Reading a nanobody interface on a ChsH2 OB-fold protein

A glutamate on a surface loop, right after a proline, marks this site on the target, a ChsH2 C-terminal OB-fold domain-containing protein from Thermodesulfobacteriota. The starting nanobody meets that glutamate with a framework arginine, while its CDR loops reach the target's N-terminal stretch and nearby strands. Every structure and binding change here comes from computation, and none has been measured.

Target: MAEISDKDEVLFPELFNVDKEGRVRLVAGYSKESNNWTFPKYLADPVSFSDEVEERLLSPTGELHSFTVVRRSMPEFPVPYALALVDFPEGVRVMAQVETNDPEGLKIGQRMGVTVGTVKKSKDGKDVKSYKFVPVNN

Starting nanobody: DVQLQASGGGSVQAGGSLRLSCVASQNVSGFLSVGWYRQVPGSQRERVALILGSYKSYAGSVEGRFTISRDNAKNSIYLQMNNLKPEDSAVYYCRALDDPAYWGQGTQVTVSS

In silico complex, binder last:
Amino acid sequence: MAEISDKDEVLFPELFNVDKEGRVRLVAGYSKESNNWTFPKYLADPVSFSDEVEERLLSPTGELHSFTVVRRSMPEFPVPYALALVDFPEGVRVMAQVETNDPEGLKIGQRMGVTVGTVKKSKDGKDVKSYKFVPVNN
Amino acid sequence: DVQLQASGGGSVQAGGSLRLSCVASQNVSGFLSVGWYRQVPGSQRERVALILGSYKSYAGSVEGRFTISRDNAKNSIYLQMNNLKPEDSAVYYCRALDDPAYWGQGTQVTVSS
Repeated sequence: MAEISDKDEVLFPELFNVDKEGRVRLVAGYSKESNNWTFPKYLADPVSFSDEVEERLLSPTGELHSFTVVRRSMPEFPVPYALALVDFPEGVRVMAQVETNDPEGLKIGQRMGVTVGTVKKSKDGKDVKSYKFVPVNN
Repeated sequence: DVQLQASGGGSVQAGGSLRLSCVASQNVSGFLSVGWYRQVPGSQRERVALILGSYKSYAGSVEGRFTISRDNAKNSIYLQMNNLKPEDSAVYYCRALDDPAYWGQGTQVTVSS
């Protein structure tokens, strides 16, 4: 369930949006001048050097480009977890963890949606939530 | 096209309060992420507070002193700022996300000691 309460600790809450139906979409930068997308938003468009960059929602799904299964990490990142690069139709590639019980079962080229889930533990051992990828059923 | 009009800024002595308002030209109930940001000349615009669904987030420097809220019936987003400090002086901008994100023009807050 893509829900966040006022008691959660959230990383990068400005980089994603959750609608009334619980659907999650990433917030990217878009330049009307160059027709270029970036994630996260740049303060100025690196192609045109314009500061006319607006925030827009990326498409709800993208394509799994690559992933790795992380088996060793700092203590606040319980292992194993999959770390994925996903290509969105807008021409941006985004890295995030994958919400899955089977990290080894990911397949290159599969459709990936966006959700909210735990990405690490805080110093106090509490869950820290942010955007994650999730395999999309056909 | 959505227009956001921020107001309620002004000059106030340290320890005082201000209430910022941001009125949208369209129904704000369609915005799922709303927030307030601030900027001091020469610095990056920084997040002060936001509402994301039921989640409210505050910058550490304003936690416990500022409260974000919205009133969909009035198409408005608010920032109640209490116990103001000189370091809170900045131009404050409201932001509402309805693909794209929309920004207000800003309202100046000046806190003197």

Residues are numbered sequentially along each chain, without an antibody numbering scheme. Every swap is in the binder, and each mutant is compared with the working design, the best one so far.

Mutant 1. V34M changes a CDR1 residue with no steady target contact, and S57F a CDR2 serine that only grazes target P13. How do the larger side chains fare?

Result: Computed binding goes down sharply, and the model cannot place the binder reliably. Added bulk may disturb the fold or the fit, but either swap could be responsible.

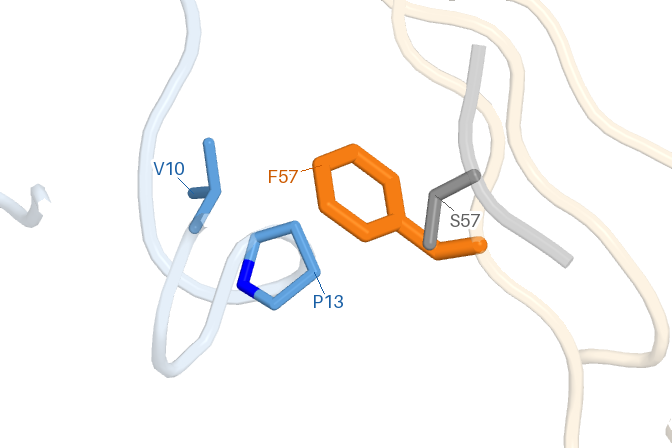
S57F near target V10 and P13, with the old side chain gray, the new one orange and target residues blue. Dashes in these pictures mark polar contacts in a single prediction; a bond that most other predictions lack is treated as absent in the text.

Mutant 2. In CDR3, A101 rests against target E55, and their backbones share a hydrogen bond. What does A101V do?

Result: It is predicted to bind far worse, with no dependable pose. A branched side chain probably crowds a spot where the backbones must come close.

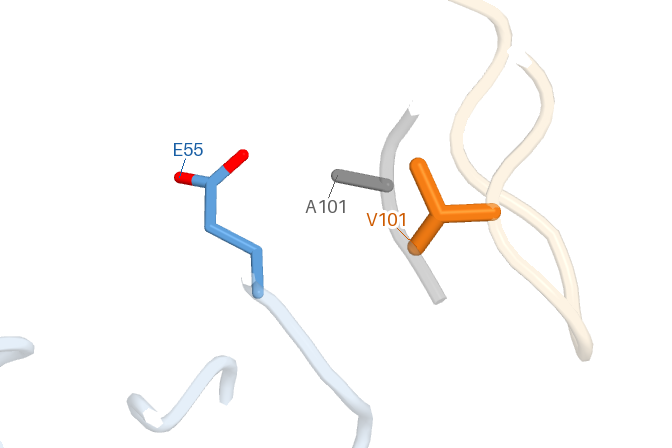
A101V beside target E55.

Mutant 3. D99 in CDR3 lies against target L57 and hydrogen-bonds to its backbone. D99E keeps the charge and adds a carbon. Which way does binding move?

Result: Predicted affinity falls steeply, and the binding position becomes uncertain. The longer side chain may spoil the geometry of that hydrogen bond.

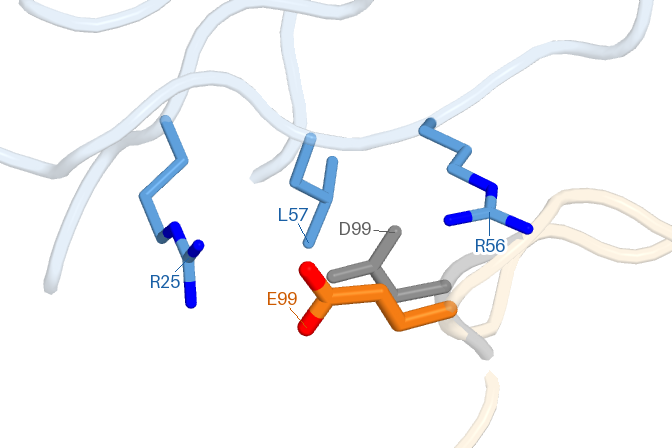
D99E with target R25, R56 and L57.

Mutant 4. S54 in CDR2 hydrogen-bonds to the backbone of target I4, and L97 in CDR3 touches target N17. What follows from S54G with L97F?

Result: The pair is expected to hurt badly, and no trustworthy complex emerges. Glycine loses the hydroxyl and phenylalanine needs more room, so either could be at fault.

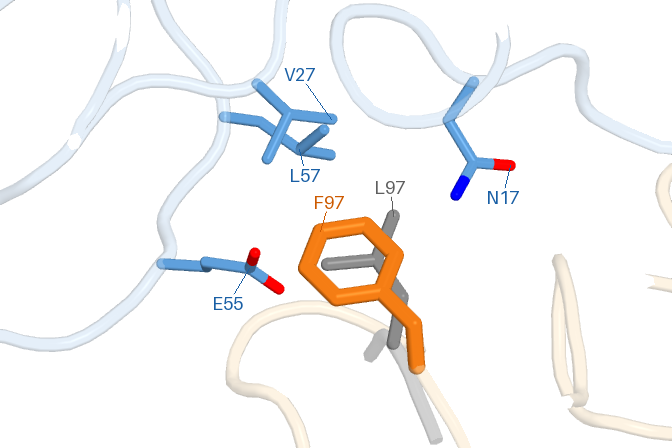
L97F among target N17, V27, E55 and L57.

Mutant 5. S33 in CDR1 just brushes target N17. What is the effect of the hydrophobic swap S33I?

Result: Computed binding drops a long way, leaving the pose unresolved. Isoleucine branches close to the backbone, which may be an awkward shape here.

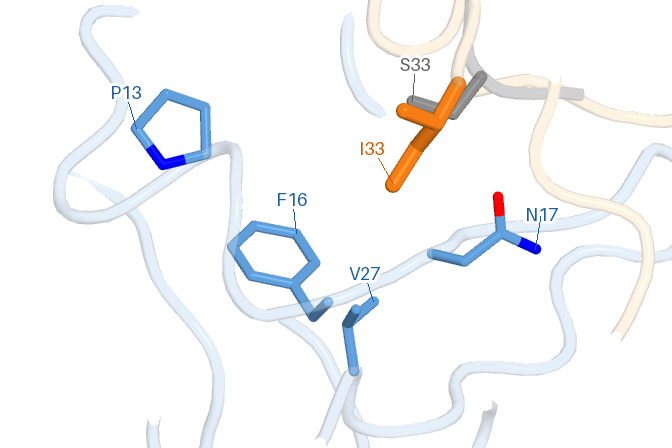
S33I near target P13, F16, N17 and V27.

Mutant 6. D99E returns with P100M. Binder D99 holds the backbone of target L57, while P100 leans on target E54 and R56. How does the combination compare?

Result: It is predicted to bind worse. E99 forms a salt bridge with target R25 and a backbone hydrogen bond with L57, and M100 touches R56. The loss is smaller than with D99E alone, perhaps because removing proline lets the loop adjust.

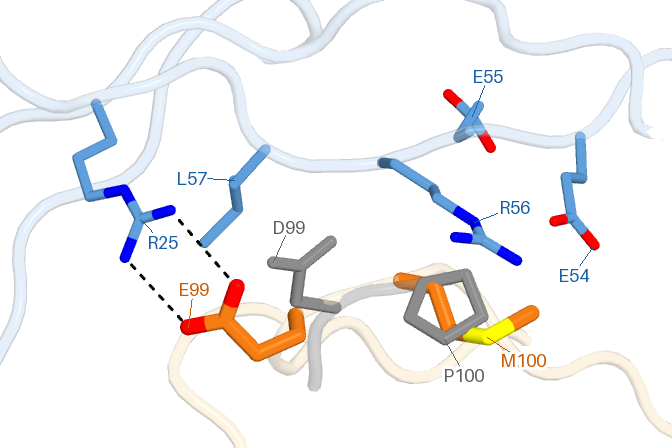
D99E and P100M with target R25, E54, E55, R56 and L57.

Mutant 7. K56V and S57M change neighbors in CDR2. K56 has no lasting target contact, and S57 skims target P13. What happens?

Result: Predicted affinity rises, and this becomes the working design. M57 settles against P13, while V56 stays out of contact. Binder Y37 and W103 gain hydrogen bonds to target E14 and E55 respectively, binder R47 reaches P13, and binder Q44 leaves target L43. Flexible, nonpolar methionine plausibly suits the proline ring, though the swaps cannot be credited separately.

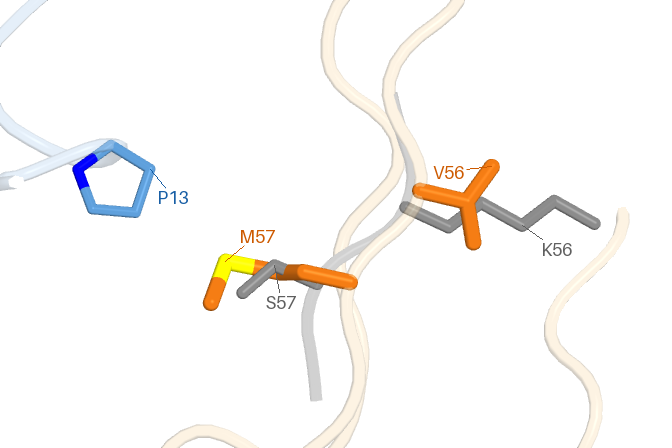
S57M and K56V with target P13.

Mutant 8. Binder D99 and A101 hydrogen-bond to the backbone of target L57 and E55 respectively. What do D99Y and A101N do together?

Result: Computed binding goes down heavily, without a credible pose. Both side chains grow, which may keep CDR3 from lying close to the strand.

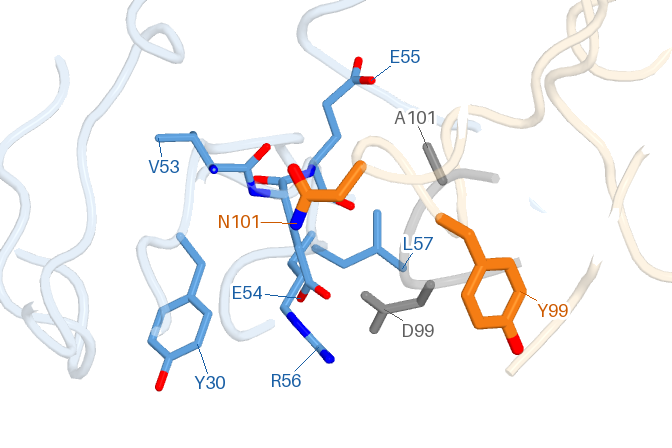
A101N and D99Y laid onto the earlier design's pose, with target Y30, V53, E54, E55, R56 and L57.

Mutant 9. L32 in CDR1 now contacts target N17. How does L32F fare?

Result: It is predicted to bind better and is carried forward. F32 covers target N17 and V18. Binder L52 shifts from target F16 and N17 to V10, and binder L97 reaches target V27. The broad ring probably covers this strand more fully than leucine does.

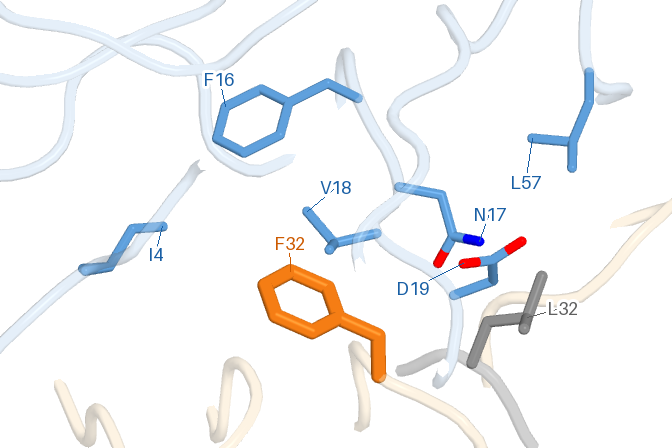
L32F among target I4, F16, N17, V18, D19 and L57.

Mutant 10. Binder S33 lightly touches target N17, and binder P100 sits against target E54 and R56. What comes of S33F with P100T?

Result: Computed binding goes up, so both swaps join the working design. F33 lies against target E14, and T100 hydrogen-bonds to the backbone of target E55. Binder F32 reaches target M1, and binder D98 gains a backbone hydrogen bond to target N17. Binder D99 now holds target L57 only backbone to backbone, and binder L97 leaves target V27. Both the ring and the new hydrogen bonds may contribute.

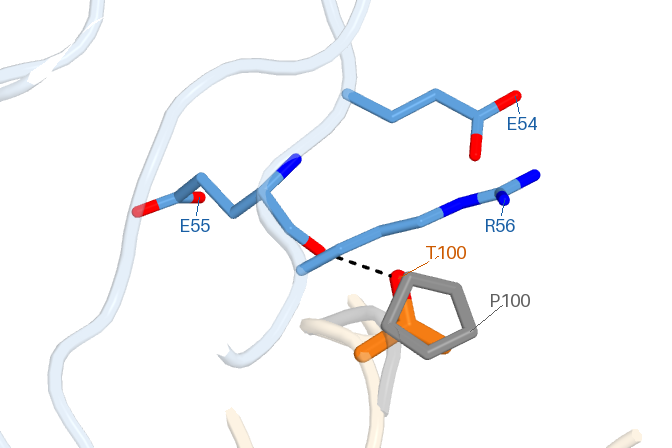
P100T with target E54, E55 and R56.

Mutant 11. Binder T100 hydrogen-bonds to the backbone of target E55. What does T100H change?

Result: The swap is expected to hurt. H100 touches and hydrogen-bonds to target R56 instead. Binder D98 and D99 lose their backbone bonds to target N17 and L57, and binder F32 loses target M1. Compact threonine seems to seat the loop better.

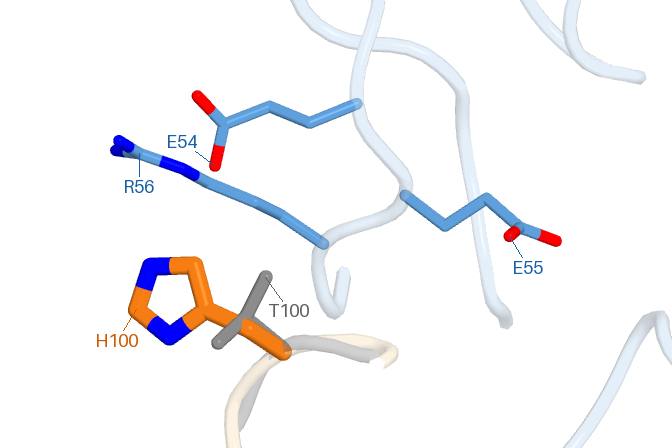
T100H with target E54, E55 and R56.

Mutant 12. Binder F32 touches target M1, N17 and V18, and binder M57 touches target P13. Where do F32L and M57N take the design?

Result: Predicted affinity falls a great deal. L32 contacts target V18 and D19, N57 has no steady partner, and binder L52 and Y55 rearrange. Mutant 9 already favors phenylalanine at 32, and losing nonpolar cover over P13 may add to the cost.

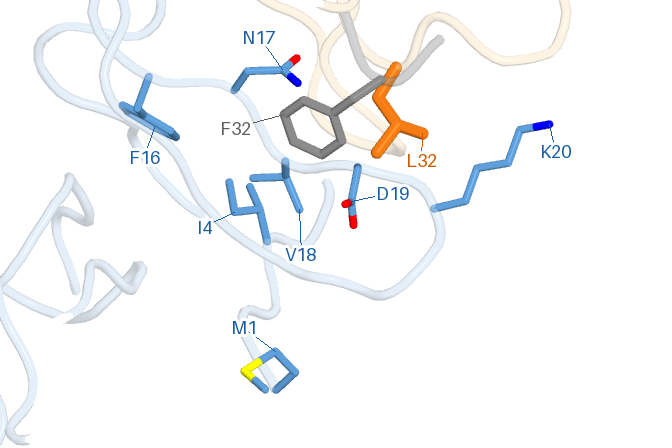
F32L among target M1, I4, F16, N17, V18, D19 and K20.

Mutant 13. Binder F33 rests on target E14. How does F33L compare?

Result: It is predicted to bind much worse. L33 still touches E14, so that contact alone does not explain the drop. Binder F32 trades target M1 for F16, and hydrogen bonds from binder Y55 to target D8 and binder D98 to target N17 disappear. Given S33I too, shape seems to matter more here than hydrophobicity.

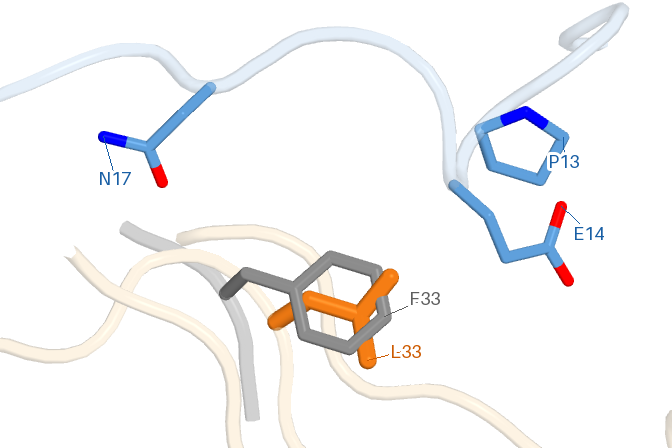
F33L near target P13, E14 and N17.

Mutant 14. Y55 in CDR2 spreads over target I4, S5, D6, D8 and V10 and hydrogen-bonds to the D8 backbone. What does Y55N do?

Result: Computed binding goes down. N55 still touches I4 and hydrogen-bonds to the backbone of S5 and D8. Binder S54 regains its bond to I4, while binder F32 loses target M1. The added hydrogen bonds apparently cannot replace the ring's broad coverage.

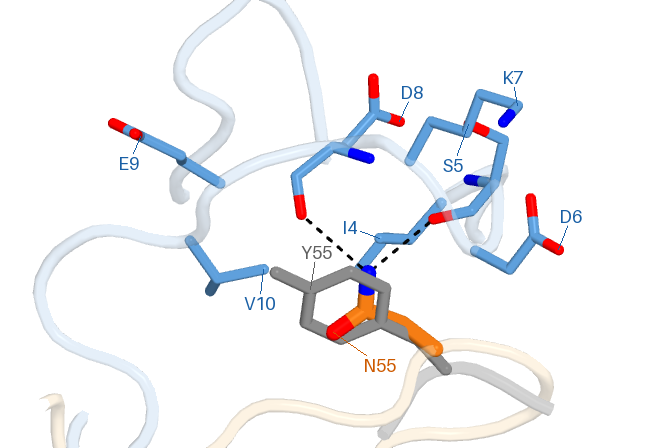
Y55N with target I4, S5, D6, K7, D8, E9 and V10.

Mutant 15. F33L and Y55N together replace the ring on target E14 and the ring along the target's N-terminal stretch. What is the joint effect?

Result: Predicted affinity falls sharply, and the binder shifts position. L33 only grazes target P13 and E14, while N55 keeps target I4 and the D8 backbone bond. Each swap is unfavorable alone, and neither appears to compensate for the other.

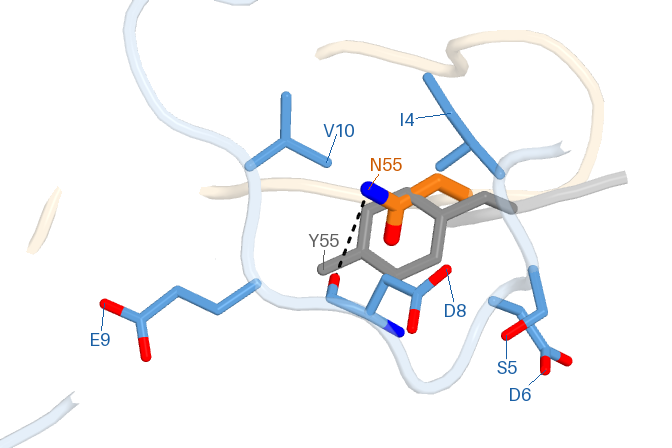
Y55N with target I4, S5, D6, D8, E9 and V10.

Mutant 16. In CDR3, R95 forms a salt bridge with target E55, and L97 touches target N17 and bonds to it through the backbone. How do R95F and L97F fare?

Result: They are expected to hurt severely, and the model finds no convincing pose. Phenylalanine cannot form the salt bridge, but L97F also appears in mutant 4, so the cause remains open.

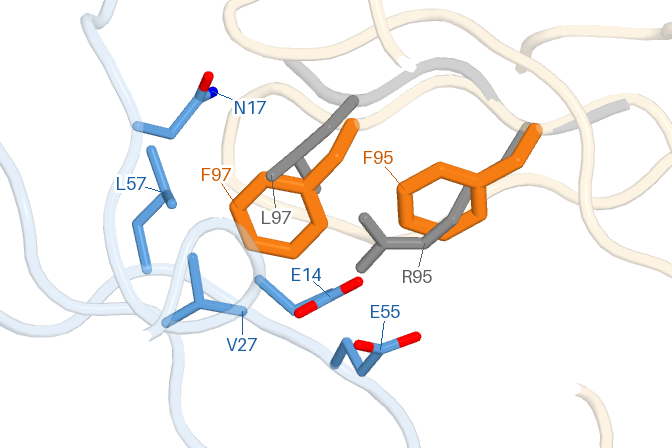
L97F and R95F laid onto the earlier design's pose, with target E14, N17, V27, E55 and L57.

The best design overall is mutant 10, carrying L32F, S33F, K56V, S57M and P100T. It is predicted to bind far better than the start, with a confidently modelled interface.

Final nanobody: DVQLQASGGGSVQAGGSLRLSCVASQNVSGFFFVGWYRQVPGSQRERVALILGSYVMYAGSVEGRFTISRDNAKNSIYLQMNNLKPEDSAVYYCRALDDTAYWGQGTQVTVSS

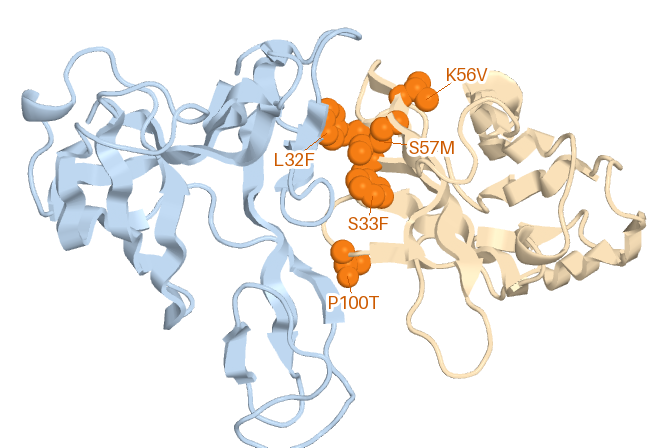
The final complex, with the target pale blue, the binder pale orange and side chains that differ from the start as orange spheres.

What does this target want from a binder? The predictions favor aromatic rings at three binder positions: F32 over target M1, N17 and V18, F33 against target E14, and Y55 along the N-terminal stretch. Target P13 takes nonpolar cover from binder L50 and M57, though M57 is never tested alone. The target's glutamates meet arginines, E14 pairing with binder R47 and E55 with binder R95, and binder Y37 adds a hydrogen bond to E14.

Along target E55 to L57, the predictions favor compact side chains that allow close backbone hydrogen bonding: binder D99, T100 and A101. They disfavor glutamate at 99, histidine at 100, valine at 101, leucine or isoleucine at 33, and smaller replacements for the rings at 32 and 55. Phenylalanine at 97 and removal of R95 also call for caution, although both are tested only alongside other swaps.